The target was a RimI-like ribosomal protein S18 acetylase from Rhizobiaceae, or possibly one domain of that enzyme. The site lay toward its C-terminal end and took in a helical face, neighbouring strands and the tail of the chain.

Target sequence: MTARPIQTGAPVAIEYLETYPNLIHVCASWSFGQWGCQSDGSYEQTTREFEAATKSSMPLTLIATQDGKPVGMITLGEHDFEGRPDLSPWLKSLYVHPFHRNKGIASLLIEGLEHEALRLGCKSLYLTTEDAKYLYEKSGWKEIDRVRTPYGEAALMKKVLPTIALA

The starting design, a 78-residue minibinder: DESDDDADAMIEEMKRLHEELERAVDDDGDDDAAIAALNREMSALLKRMSKATLRRLAREMPSLRLALKLVLGPDERQ

In silico complex, binder last:
């Protein structure tokens, strides 16, 4: 690779998947490749889930882009972990393309999703994670249980979202 | 100095209020009146804090970092 002594770094933009439907196939490929193919998922069902994304309600998928390329995604959904169908809403489908990892993109996606959850009136968020608990603890998430998912043992985590207003 | 003591007290009160909020937002049922009152009290306390105290709060309470960005606006980096 060519070395560049000065890199301004193109900004990472957080976009709604709803406004870029041509990226649905990217999200479905990432999600199916990472999770669906390791369980009973199908690419067709995964595609339908991302096709349902909106910006006015759940499900809501955010895409991170840099230099005109999709580099990651995250979804705010009503349902996720089958062991706790009583809990909602969920942070799910967090994925950063391997070429773009360790650049803070996951944190930007998480922050964007939390902002959207606040905008939609959510008081709290849930997630399960097999091996990224530290990432979420840095953002104020707390483990509330240990559970088993199709992908292994996982922490069930919760974050309460304060509604703070100055006006 | 007095300003440092005031900041310490306000940060500890925010931690206490946040813990109460976490209890009020419950899996089995929210205490909506308590949640509304706690959010108002936390907002009022934030309005009393200097920028320096807000930066300390963001460092000590990552759970409030997003809310602090929303209060301070997009150009306020903590």
């Amino acid at each position: 690779m060519t070395a560049r002594p000065i890199q301004t770094g193109a900004p990472v933009a957080i976009e709604y998947l709803e406004t870029y439907p041509n990226l649905i196939h990217v999200c479905a490929s990432w999600s199916f490749g990472q999770w669906g193919c390791q369980s009973d998922g199908s690419y067709e069902q995964t595609t339908r889930e991302f096709e349902a994304a909106t910006k006015s309600s759940m499900p809501l998928t955010l895409i991170a882009t840099q230099d005109g390329k999709p580099v990651g995604m995250i979804t705010l959904g009503e349902h996720d972990f089958e062991g706790r169908p009583d809990l909602s809403p969920w942070l799910k489908s967090l994925y950063v393309h391997p070429f773009h990892r360790n650049k803070g993109i996951a944190s930007l996606l998480i922050e964007g999703l939390e902002h959207e959850a606040l905008r939609l009136g959510c008081k709290s968020l849930y997630l399960t994670t097999e091996d990224a608990k530290y990432l979420y603890e840095k953002s104020g998430w707390k483990e509330i249980d240990r559970v088993r998912t199709p992908y292994g043992e996982a922490a069930l985590m919760k974050k309460v979202l304060p509604t703070i207003a100055l006006a | 100095d007095e300003s440092d003591d005031d900041a310490d007290a306000m940060i500890e009160e925010m931690k206490r209020l946040h813990e109460e909020l976490e209890r009020a937002v419950d899996d089995d049922g929210d205490d909506d009146a308590a949640i509304a009152a706690l959010n108002r009290e936390m907002s009022a306390l934030l309005k009393r804090m200097s920028k320096a105290t807000l930066r300390r709060l963001a460092r000590e309470m990552p759970s409030l970092r997003l809310a602090l960005k929303l209060v301070l606006g997009p150009d306020e980096r903590q």

Every structure and every change in binding described here came from a computational prediction, and none was observed in an experiment.

In the starting complex, the binder's first helix lay against target V160 and P162, and the acidic stretch after it paired with target K123 and K158. The second helix followed the target's tail from P162 to L166, while the fourth reached the target helix running through E111 and L118. A script chose the substitutions, making each set on the template, the best design up to that point.

The first step, N39→R + S43→E, decreased predicted affinity sharply. In the template, binder N39 and S43 had made hydrogen bonds to the backbone of target T163 and A165, respectively. The variant could not be placed reliably on the target, so its own contacts were unknown. Short polar side chains can bond to a backbone at close range, and the longer, charged replacements may not have fitted the same space.

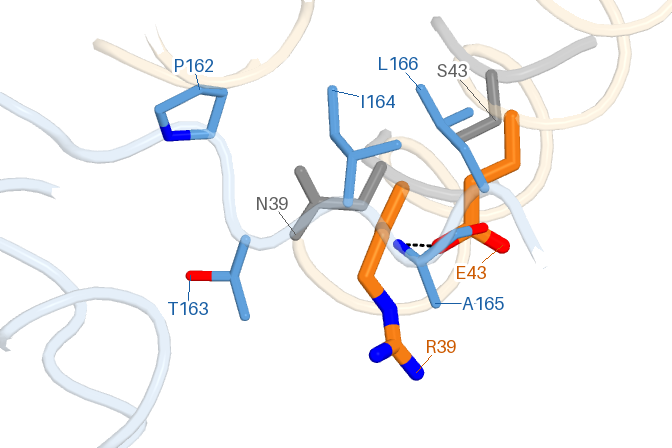
N39→R and S43→E beside target residues P162 to L166, with old side chains in gray, new ones in orange and the target's residues in blue. Each close-up shows one of several predicted models, with close polar atoms joined by dashes; the text follows the consensus of the predictions, so the two can differ.

With D32→N + P62→K + L66→F, computed binding went down. At binder position 32, a salt bridge to target K123 became a neutral hydrogen bond. Binder P62 had rested against target S139, which the lysine only grazed. The phenylalanine at 66 shifted away from target H115 and L118 toward I110 and E111, and binder K69 lost its packing against E111. Any of these changes could have contributed.

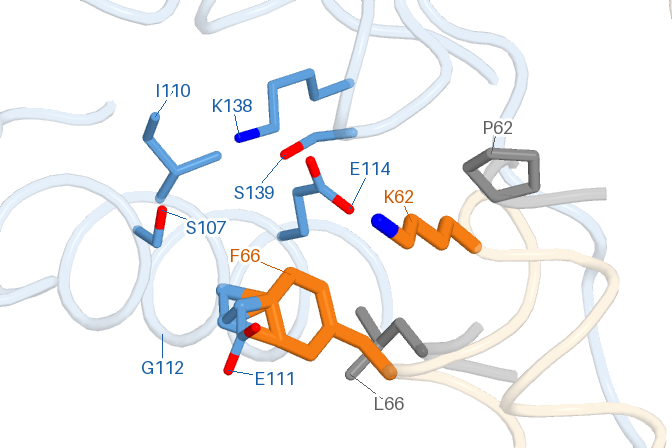
L66→F and P62→K, with target I110, E111, E114, K138 and S139.

L21→N + K47→E made the design less likely to bind, by the model. Binder L21 had covered target V160 and P162, and the long side chain of binder K47 had lain along target L166. Both replacements kept only faint contact. Binder H18 moved in against target P162, but binder E22 lost its packing against target K142. The likely cost was exposure of nonpolar surface that the smaller, more polar groups could not cover.

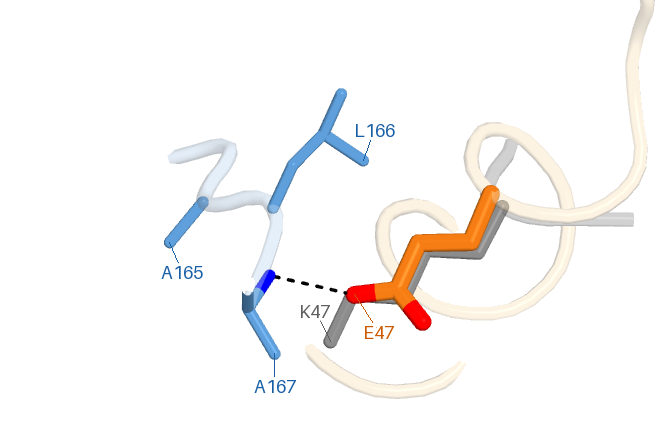
K47→E next to target A165, L166 and A167.

D30→Q + M42→I + L66→R was predicted to diminish binding greatly. The model found no dependable arrangement for this complex, leaving only the old contacts to reason from. Glutamine removed the charge with which binder D30 had paired with target K123, and a branched isoleucine replaced the flexible methionine against target P162. Arginine put a long, charged group where binder L66 had met target E114, H115 and L118.

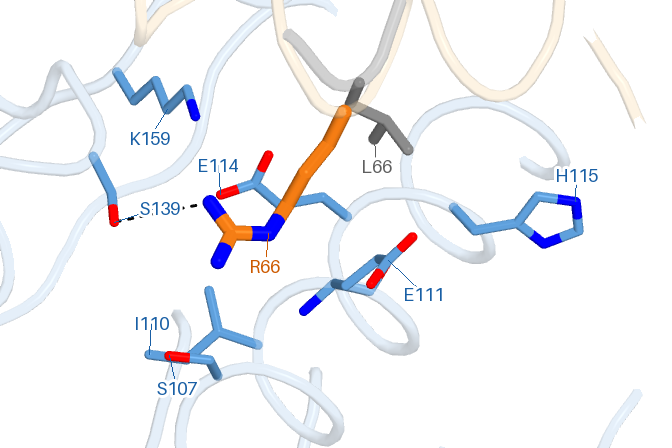
L66→R among target residues including E111, E114 and H115.

Predicted affinity also fell steeply for H18→K + D26→E + S43→H. Binder H18 and D26 had only brushed target P162 and K158, whereas binder S43 had a hydrogen bond to the backbone of target A165. The variant's position was too uncertain to read contacts from. A ring in place of the small serine was a reasonable suspect, although it was not tested alone.

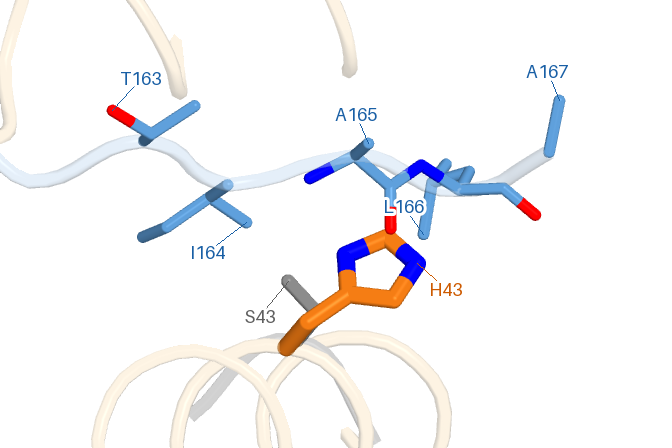
S43→H near target residues T163 to A167, with the variant laid onto the template's pose.

The step D27→A + L46→Y + S63→K sent computed binding far down. Binder D27 had touched target L87, made a hydrogen bond to Y126 and formed a salt bridge with K158, and alanine could supply neither polar interaction. The other substitutions added bulk where binder L46 had met target I164 and where binder S63 had skimmed target S139, G140 and K159. With no trustworthy structure for the variant, these effects could not be separated.

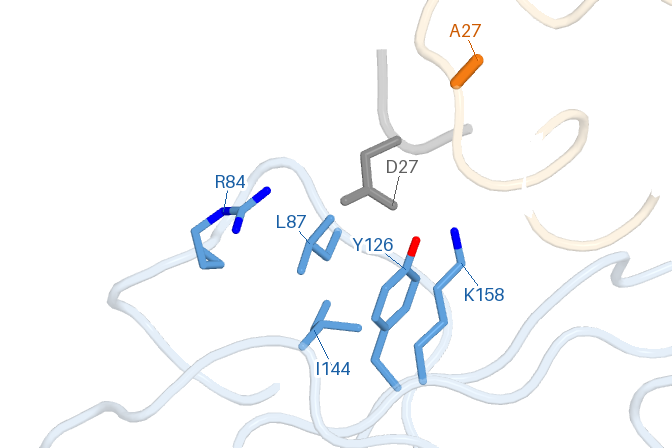
D27→A with target L87, Y126 and K158, the variant being overlaid on the template's pose.

For K47→R + L66→V, predicted affinity increased. Binder R47 kept the lysine's contact with target L166 and added a hydrogen bond to the backbone of A165, a natural use for a guanidinium group. Binder V66 sat against target E111, E114 and H115, giving up L118. Elsewhere, binder L46 gained contact with target L166, and binder K69 lost its packing against target E111. The new hydrogen bond and a more compact residue at 66 were both plausible contributors, and this variant became the template.

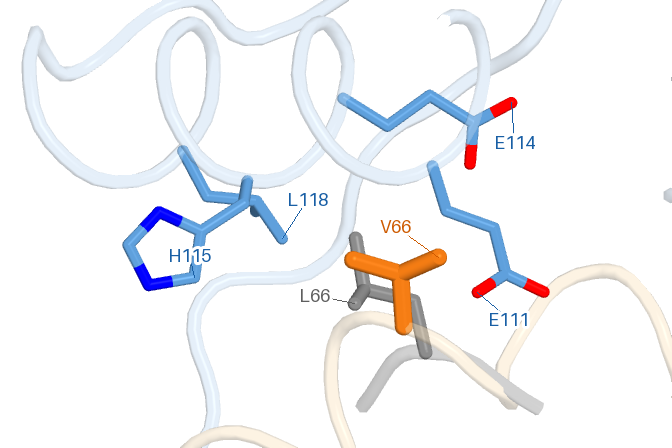
L66→V beside target E111, E114, H115 and L118.

P62→L + L64→F left the design much less likely to bind, by the model. Binder P62 and L64 had touched target S139 and P162, and the variant had no well-defined placement. Both replacements were larger, and removing the proline may also have changed how the fourth helix began.

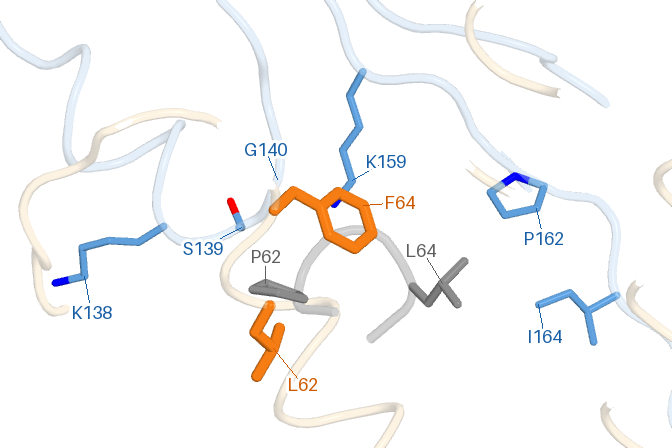
P62→L and L64→F near target S139, K159, P162 and I164, with the variant superimposed on the template's pose.

E22→N + L46→M brought a large decrease in predicted affinity. Binder E22 had lain against target K142 and V160 and formed a salt bridge with the lysine, but asparagine retained only V160. Methionine at 46 held on to target I164 and lost L166. Binder V25 and P62 also slipped off target K123 and S139. Losing the charge pair probably mattered, though the methionine could have shared the responsibility.

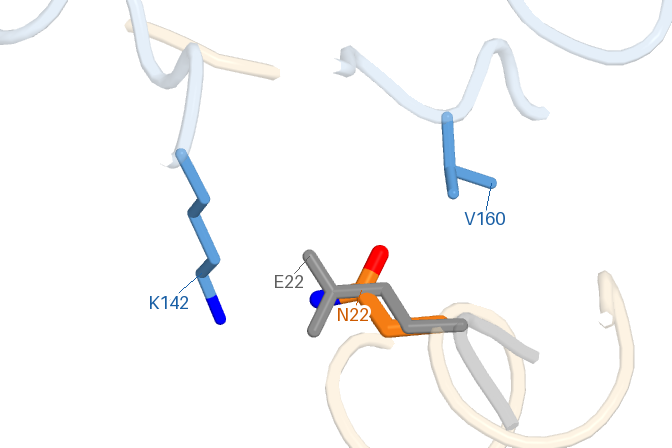
E22→N with target K142 and V160.

Computed binding dropped a long way with L21→R + S43→R + S63→L. The model could not settle on a complex. Arginines replaced both the binder leucine covering target V160 and P162 and the binder serine bonded to target A165, while leucine enlarged the lightly engaged position 63. Glutamate, histidine and arginine at 43 had now all accompanied large predicted losses, which suggested limited room there, although each came with other substitutions.

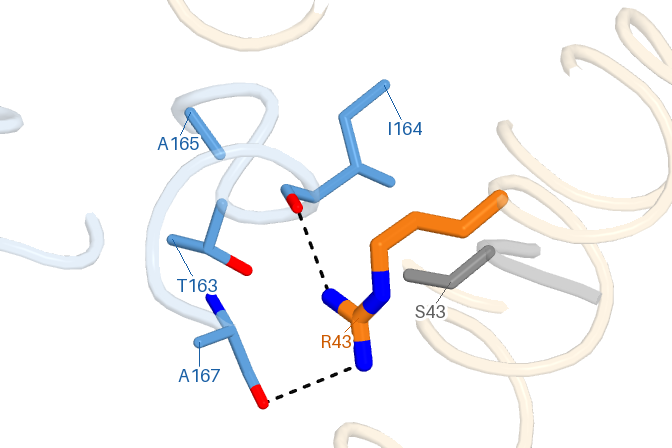
S43→R beside target T163, I164, A165 and A167.

D32→S + L46→Y + L70→Y was predicted to diminish binding. Serine at binder position 32 lost the salt bridge to target K123 and made no lasting contact in its place, and binder V25 also left that lysine. Binder Y46 touched target I164 and L166, as the leucine had. Binder Y70 kept target H115 and L118 and reached R119 as well. The weakened hold on K123 was the most visible cost.

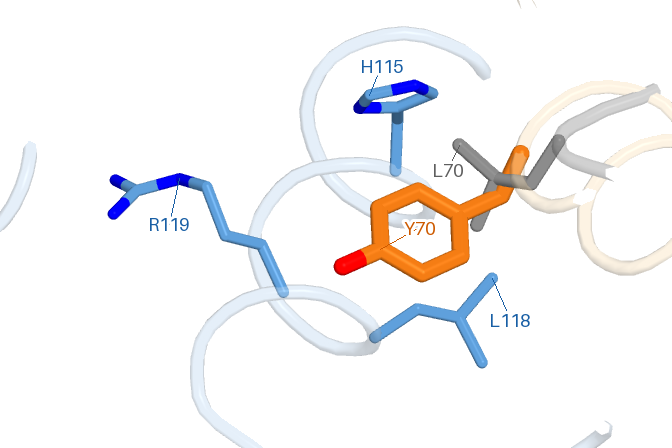
L70→Y against target H115, L118 and R119.

R40→E + V66→S + L70→V left predicted affinity about the same, and the template was kept. Binder position 40 had no persistent contact before or after. Serine at 66 exchanged the valine's packing for a hydrogen bond to target E114, while valine at 70 kept target H115 but lost L118. Binder V25 again parted from target K123. This face of the target seemed to tolerate smaller side chains, perhaps because the hydrogen bond offset the lost packing.

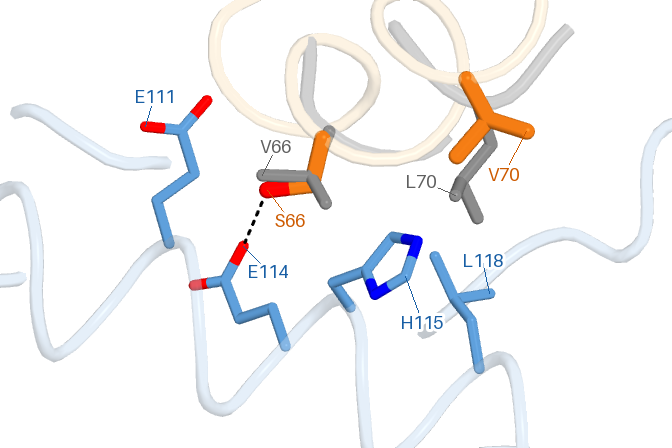
V66→S and L70→V with target E111, E114, H115 and L118.

With H18→F + L70→Y, computed binding went up. Binder H18 had made only glancing contact with target V160 and P162, whereas phenylalanine lay firmly against both, a good match for that nonpolar patch. Binder Y70 again extended to target R119, and binder A67 gained target L118 and P162. Binder V25, M42 and S43 lost packing against target K123, P162 and A165, respectively. Both substitutions were carried forward, and the tyrosine's presence here suggested that the other changes had caused its earlier poor showing.

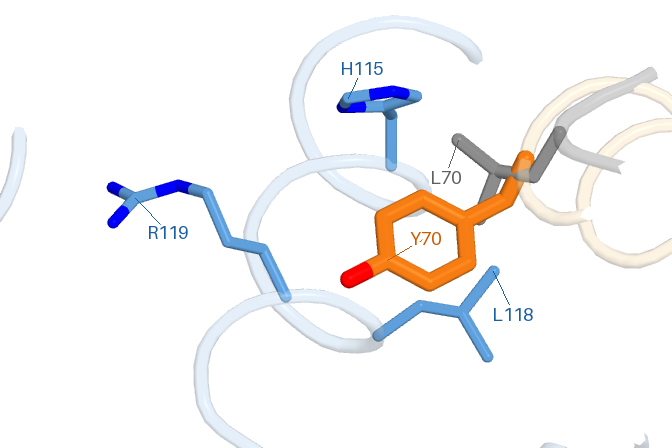
L70→Y alongside target H115, L118 and R119.

Predicted affinity was essentially unchanged by R40→E + Y70→I. Binder position 40 remained out of steady contact. Isoleucine at 70 kept target H115 and L118 but gave up R119, and binder A67 traded target L118 for I164. The reach to R119 therefore looked dispensable, hinting that F18 had supplied much of the preceding gain. The template retained Y70.

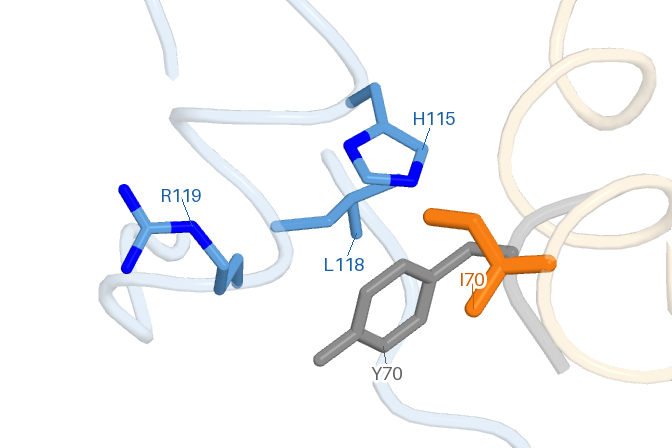
Y70→I with target H115, L118 and R119.

After L21→R + L68→V, the design was far less likely to bind, by the model. Binder R21 made a hydrogen bond to the backbone of target L161 but abandoned the leucine's contacts with V160 and P162. Binder F18 lost target P162, and binder V25 and D27 lost their hydrogen bonds to target K158 and Y126. Since binder L68 had scarcely reached target I164 before valine withdrew from it, the arginine was the likelier cause. That reading agreed with the earlier predicted losses involving asparagine or arginine at 21.

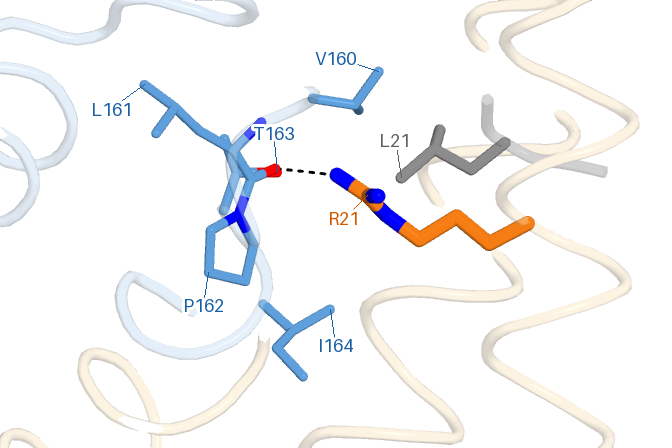
L21→R near target residues V160 to I164.

D6→E + L46→A + M61→S was predicted to boost binding. Binder positions 6 and 61 made no stable contact with the target in either form. Alanine at 46 only grazed target I164 and L166, which the leucine had pressed against. Around it, binder M42 and S43 regained their packing against target P162 and A165, and binder L54 picked up target L166, while binder L64 and L72 lost P162 and L166. A smaller residue may have let the target's tail settle differently, consistent with the lack of gains in variants carrying tyrosine or methionine there, but the contacts did not fully explain the result. All three substitutions were kept.

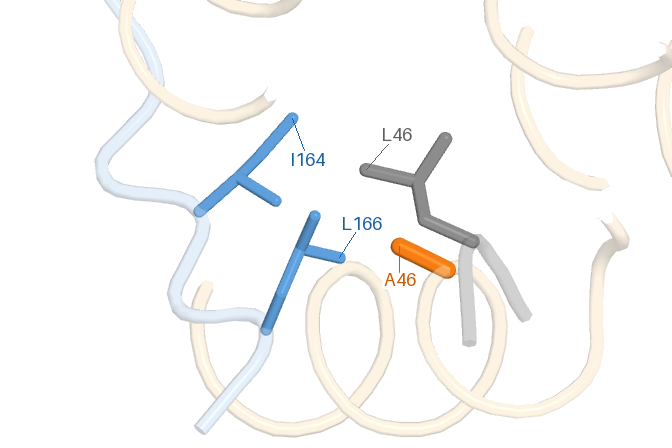
L46→A beside target I164 and L166.

That variant was the best of the run, with a confidently modelled interface and predicted binding far above that of the starting design. It carried D6→E + H18→F + L46→A + K47→R + M61→S + L66→V + L70→Y.

Final sequence: DESDDEADAMIEEMKRLFEELERAVDDDGDDDAAIAALNREMSALARRMSKATLRRLARESPSLRVALKYVLGPDERQ

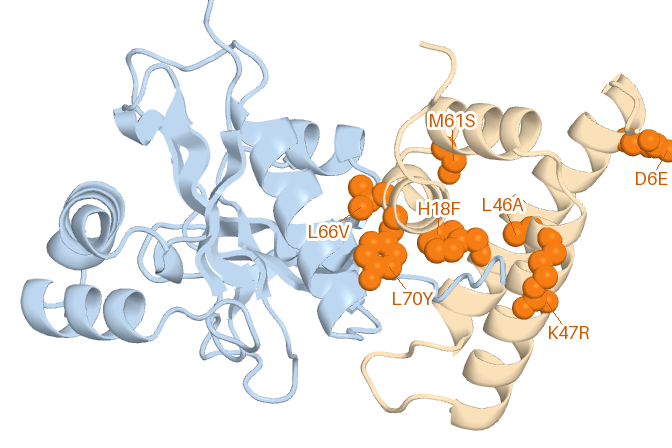
The whole final complex, with the target in pale blue, the binder in pale orange and side chains that differ from the start as orange spheres.

Taken together, the predictions favored nonpolar cover for target V160 and P162, supplied by binder F18 and L21 with help from V25, M42 and A67. Around that patch they favored acidic binder residues facing the target's lysines: E22 for K142, D27 for K158 and nearby Y126, and D30 and D32 for K123. Along the target's tail, the preferred arrangement had short polar side chains at binder 39 and 43 and arginine at 47 bonding to the backbone, with a small residue at 46 and binder L54 and V71 against target L166. At the target's helical face, a compact residue suited binder 66, and tyrosine or a sizeable aliphatic residue suited 70, with P62 and K69 retained. The changes to avoid, by the model, were polar or charged residues at binder 21, loss of the acidic partners, and added bulk at 43, 62 to 64 or 66, though each of these was seen only in combination with other substitutions.